A proline in the loop that ends the target chain marked one edge of the binding site, which ran from there across several neighbouring strands. The target was a DUF1636 domain-containing protein from Roseobacteraceae, possibly a single domain of it, and the binder was a 67-residue minibinder. All structures and effects reported here were predicted by modelling and, though plausible, remain untested.

Target sequence: MTAILHLCATCRPGVETGPLRDALPEGVELRLHECLNACGKPVALSVQGRGTGYLFAGVDPVEDAADIAATARTYMAAPGGAIEDARPCGRLRFCLIGRLPAI

Starting binder: GEYLEEKTMTDKEGRKYILRLAKDKNGRYYVEFYDIDDDTAEFMYYLSKSFARLAYNMYKIIFKDLN

A model of the two together, with the target as the first chain:
């Protein structure tokens, strides 16, 4: 099972992604984007896969790396990506903007 | 609802969709992903206009990346 993490790095130049890349489980692809109008609450992060996705803002890719990785694992384990128990997601629970329509 | 912004998008198979940033009659903001060929839509509501706009913009970026 796979997932894509979409990270908007426009408003935080020089964001280090090394800790995040090191923490991510197998099957998770990290894609960086220039989101010129998404900087209201940097950094924005979306997790996508089969089914619905989730959008987060105010995430720190360095300090939150473990929680992001845990969120990706929880998402990949959830049927249709629908997370029912968010406790493993840690601080990302407090960064949630909402779901995204399924692609 | 009142459509504030929309964008027609095409997937890699040529299927067409309309993504809309909108407000309902109660003043609540949502994003609509409309499948033109199936005449079906999914809707997601957000706590604020700012959240809805972020979701709308992020969805466009993600759709382009996947297609």
């Amino acid at each position: 099972m796979t997932a894509i993490l979409h990270l908007c790095a426009t408003c935080r130049p020089g964001v280090e992604t090394g800790p995040l890349r090191d923490a991510l489980p197998e099957g998770v692809e990290l894609r960086l984007h220039e989101c010129l109008n998404a900087c209201g609450k940097p950094v924005a992060l979306s997790v996508q896969g089969r089914g619905t996705g989730y959008l987060f803002a105010g995430v720190d890719p360095v300090e939150d790396a473990a929680d992001i990785a845990a969120t990706a694992r929880t998402y990949m384990a959830a049927p249709g990506g629908a997370i029912e128990d968010a406790r493993p997601c840690g601080r990302l629970r407090f960064c949630l903007i909402g779901r995204l329509p399924a692609i | 609802g009142e459509y504030l912004e929309e964008k027609t998008m095409t997937d890699k198979e040529g299927r067409k969709y309309i993504l809309r940033l909108a407000k309902d009659k109660n003043g609540r903001y949502y994003v609509e992903f409309y499948d033109i060929d199936d005449d079906t839509a999914e809707f997601m509501y957000y706590l604020s206009k700012s959240f809805a706009r972020l979701a709308y913009n992020m969805y466009k970026i993600i759709f382009k990346d996947l297609n």

The binder met the target through strands 3 and 4 and helix 1. Each variant was built on, and compared with, the best design so far, called the reference.

## Variant 1: Y46E and I62P

With Y46E and I62P, computed binding went down. Binder Y46, on strand 4, had rested against target I97 and G98 and hydrogen-bonded to the R99 backbone, while I62, on helix 1, had touched target H6 and I103. The variant could not be placed reliably. Either a charge on a nonpolar patch or a helix-breaking proline could have been responsible.

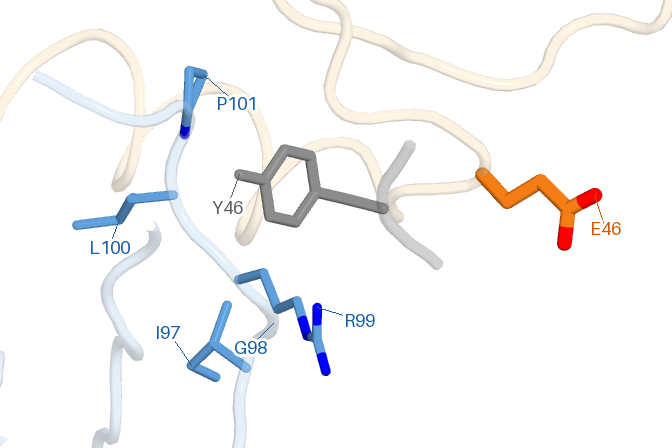
Y46E near target I97, G98 and R99, with the variant overlaid on the earlier pose (old side chain gray, new orange, target residues blue). Only one of the repeated predictions is pictured each time, with dashes for its possible hydrogen bonds; the text goes by what most predictions agree on, which may be fewer bonds.

## Variant 2: Y46F and Y59H

The predicted effect of Y46F with Y59H was negative. Binder Y59, on helix 1, had lain against target P101 and I103 and hydrogen-bonded to the A102 backbone. Both tyrosine hydroxyls were removed, perhaps costing two backbone bonds, but the model settled on no dependable arrangement.

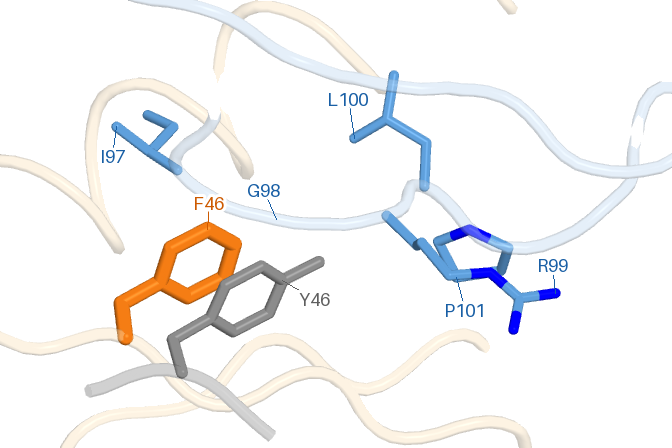
Y46F beside target I97, G98 and R99.

## Variant 3: A55E

A55E sent computed binding down. This helix alanine had only grazed target L55 and L100. The variant's position was uncertain, but glutamate probably brought too much bulk and charge near the two leucines.

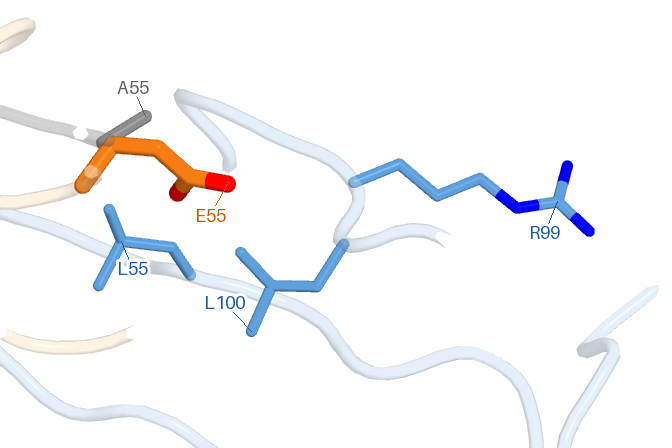
A55E with target L55, R99 and L100.

## Variant 4: A55K

Under A55K, computed binding dropped sharply, again without a trustworthy pose. Since both charges fared poorly, the space beside target L55 and L100 seemed to suit a small, nonpolar residue.

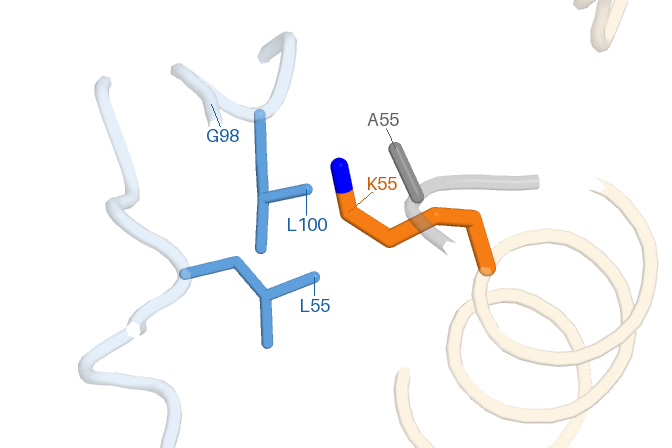
A55K with target L55, G98 and L100.

## Variant 5: F51H and M58F

Together, F51H and M58F had a strongly positive predicted effect. On helix 1, H51 kept the phenylalanine's contact with target I97. F58 retained the methionine's partners, target H6, S46 and L55, and added C35 and A44, while binder Y59 reached target L100. The broad ring may have filled this surface better, although neither swap was tested alone. This variant became the reference.

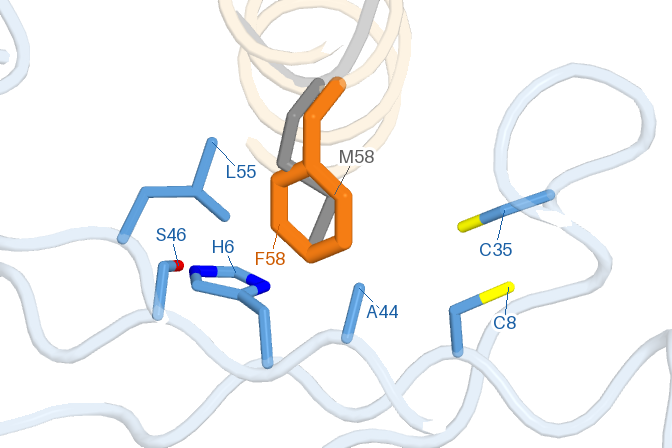
M58F among target H6, C35, A44, S46 and L55.

## Variant 6: Y46E and L54F

Computed binding fell steeply with Y46E and L54F. On the helix, F54 added target C39 and A44 to the leucine's contacts with A38, L55 and I97. However, E46 held no lasting contact, binder M44 shifted from target R99 and P101 to G98, and binder Y59 lost its bond to target A102. The added packing apparently could not offset these losses.

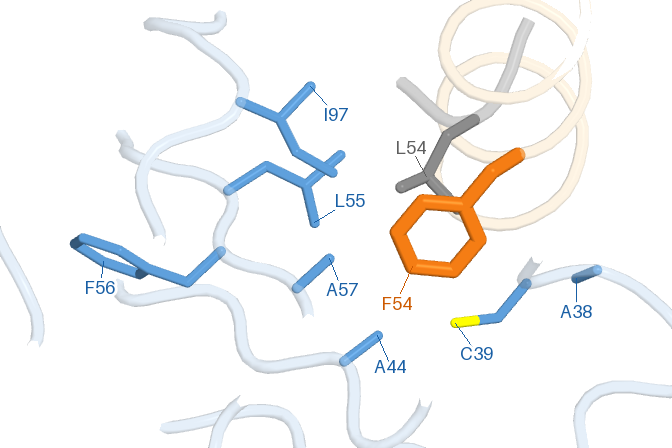
L54F among target A38, C39, A44, L55 and I97.

## Variant 7: M44N

M44N left computed binding essentially unchanged, and the reference stood. The methionine on strand 4 had spanned target R99, L100 and P101, whereas the shorter, polar asparagine touched only R99. The extra reach therefore seemed dispensable.

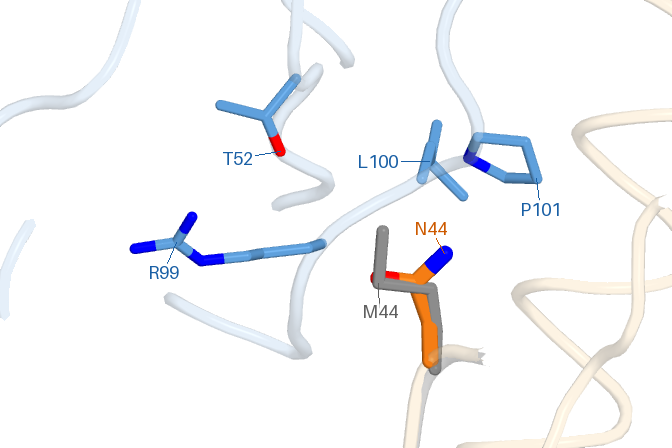
M44N near target R99, L100 and P101.

## Variant 8: F33Y

F33Y had a negative predicted effect. Both rings, on binder strand 3, sat against target P101, so the contacts offered no explanation.

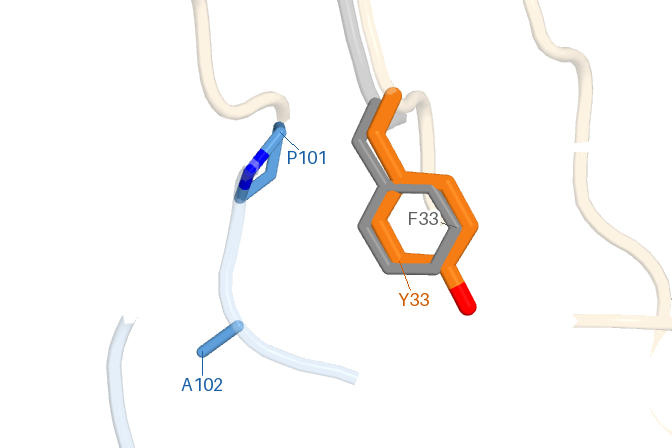
F33Y beside target P101 and A102.

## Variant 9: I61W

I61W drove computed binding far down. The helix isoleucine had fitted against target H33 and C35. Tryptophan was plausibly too large for that space, though no reliable pose emerged to show it.

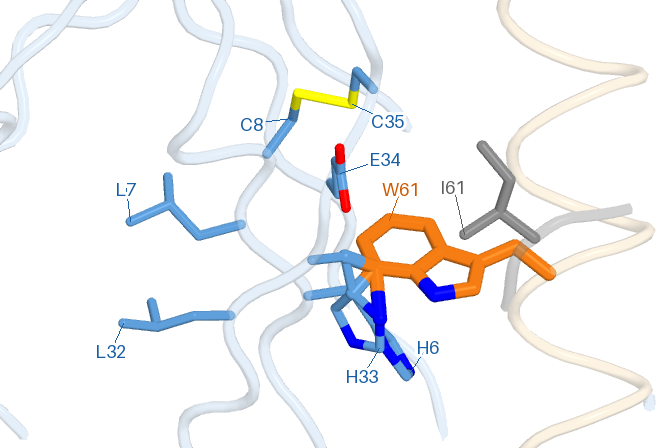
I61W near target H6, H33 and C35.

## Variant 10: Y46F and D65S

For Y46F with D65S, the predicted effect was negative. F46 kept target I97 but lost G98 and the bond to R99. Late in the helix, D65 had formed a salt bridge with target R31 and touched H33; S65 made only a backbone hydrogen bond with R31. Binder F58 gained target H33, and binder L54 left I97. This variant alone could not separate the two swaps.

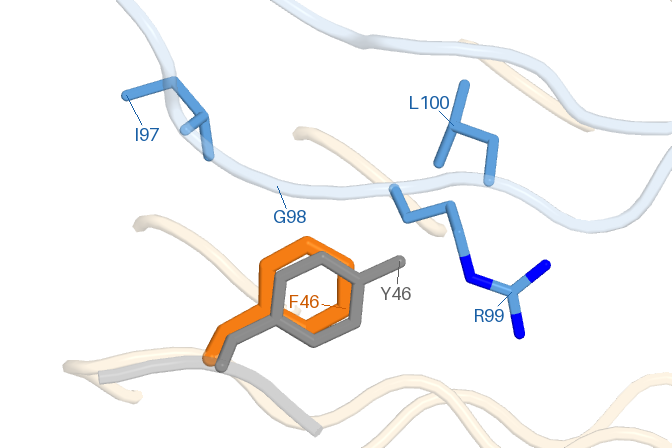
Y46F with target I97, G98, R99 and L100.

## Variant 11: E42A and Y46G

Combining E42A and Y46G lowered computed binding greatly. Binder E42 had leaned on target P101, and Y46 on I97 and G98. Trimming both probably stripped strand 4 of much of its contact surface, and glycine may also have loosened the strand. The resulting pose was unreliable.

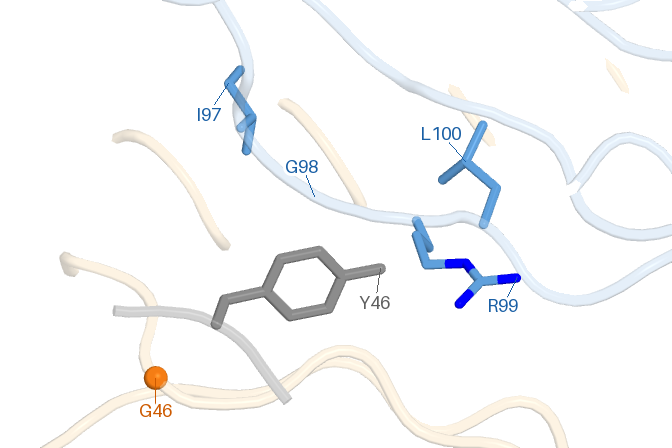
Y46G near target I97, G98 and R99.

## Variant 12: Y46N and I62L

The predicted effect of Y46N with I62L was strongly negative. N46 found no stable partner, and L62 kept target H6 and Q48 but lost I103. Binder M44 slid from target P101 toward I97 and G98, while binder L54 exchanged target L55 and I97 for A44. These shifts suggested that the ring at 46 had helped position its neighbours.

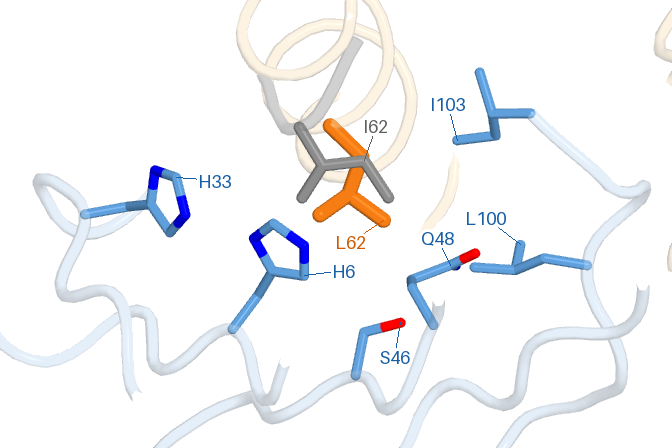
I62L among target H6, Q48 and I103.

## Variant 13: Y46F

On its own, Y46F took computed binding down by a wide margin. The ring still covered target I97 and G98, and binder L54 gained target A44, but the hydrogen bond to the R99 backbone disappeared. In this reference, the hydroxyl evidently mattered.

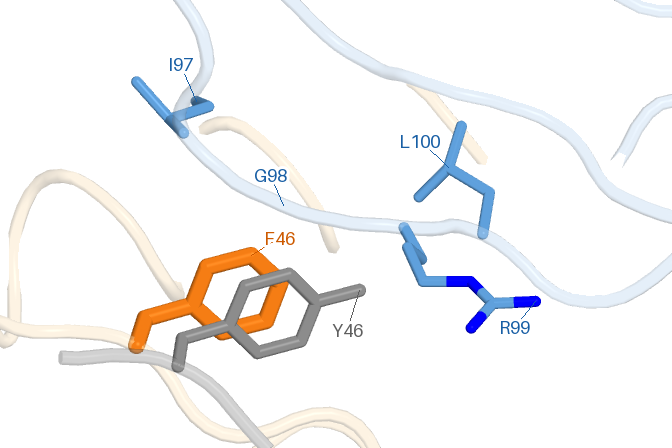
Y46F against target I97, G98 and R99.

## Variant 14: D65S

With D65S alone, computed binding went up. Serine replaced the salt bridge to target R31 with hydrogen bonding, partly through backbone, and left H33; binder I62 also lost target Q48. A small neutral group may have cost less to remove from water than aspartate. The result pointed to Y46F as the liability in variant 10, and S65 entered the reference.

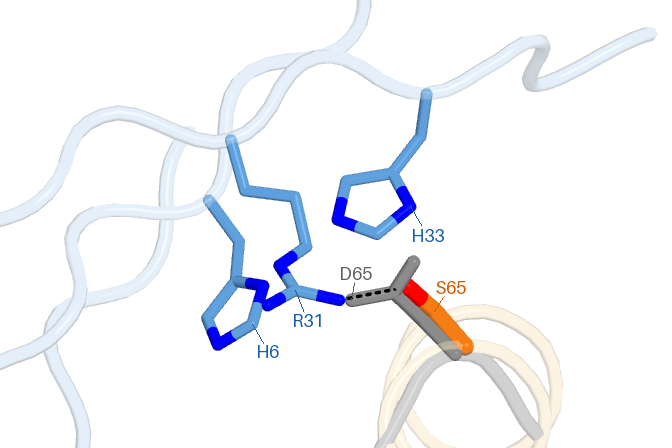
D65S near target H6, R31 and H33.

## Variant 15: H51D

H51D had a positive predicted effect. Aspartate preserved the contact with target I97 and formed a salt bridge with target K41. That pairing probably outweighed the loss of binder L54's contact with I97 and of S65's backbone bond with target R31. D51 was carried forward.

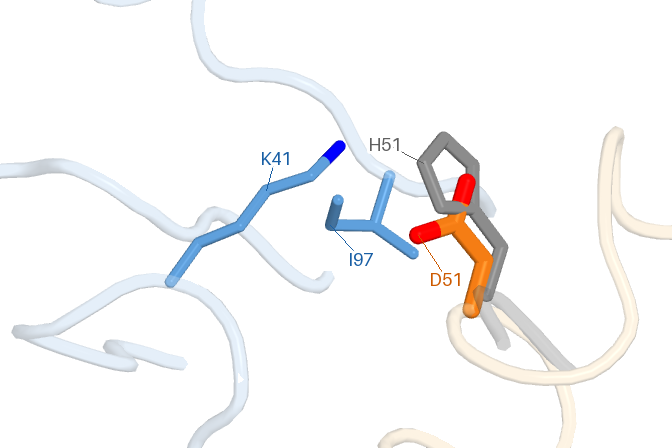
H51D with target K41 and I97.

## Variant 16: M44N and Y46F

Computed binding rose with M44N and Y46F together. N44 kept target R99 but released P101, and F46 covered I97 and G98 without the bond to R99. Binder Y59 also lost its bond to target A102, and binder I62 its contact with I103. These losses did not explain the gain. Separately, in an earlier reference, the swaps had been neutral and strongly negative, so their value seemed to depend on each other or on S65 and D51. Both were kept.

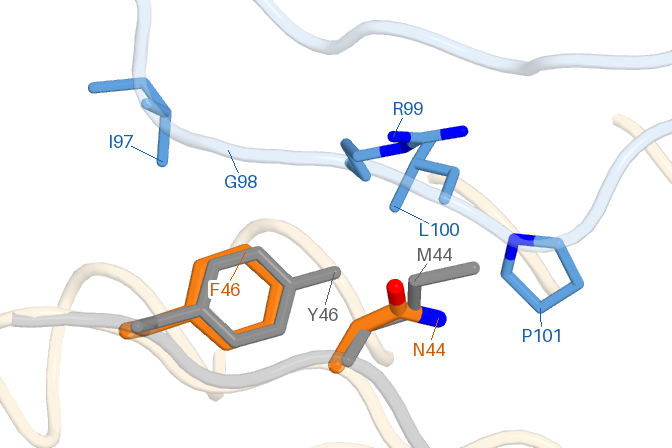
Y46F and M44N beside target I97, G98, R99 and P101.

## What the target favored

Variant 16 was the best design overall, with a confidently modelled interface and computed binding far above that of the start. It carried M44N, Y46F, F51D, M58F and D65S.

Final binder: GEYLEEKTMTDKEGRKYILRLAKDKNGRYYVEFYDIDDDTAEFNYFLSKSDARLAYNFYKIIFKSLN

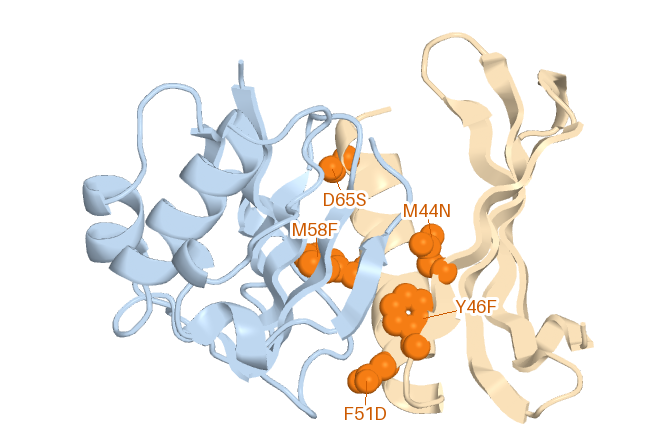
The final complex, with the target pale blue, the binder pale orange and side chains that differ from the start as orange spheres.

The predictions favored a largely nonpolar helix face centred on binder F58, which finally touched target H6, L7, H33, C35, A44, L45, S46 and L55. Around it, binder L54, I61 and I62 supplied aliphatic packing, and Y59, F63 and L66 covered target L100, P101 and I103 between them. On the strands, binder F33 and E42 met target P101, while position 46 called for an aromatic ring over target I97 and G98. Tyrosine was preferred there until phenylalanine arrived alongside N44, S65 and D51. At the margins, the model favored aspartate at binder 51, facing target K41, and serine over aspartate at 65.

The predictions argued against charge at binder 55, tryptophan at 61 and tyrosine at 33. Every variant with a non-aromatic residue at 46 also lost computed binding, although each carried a second swap.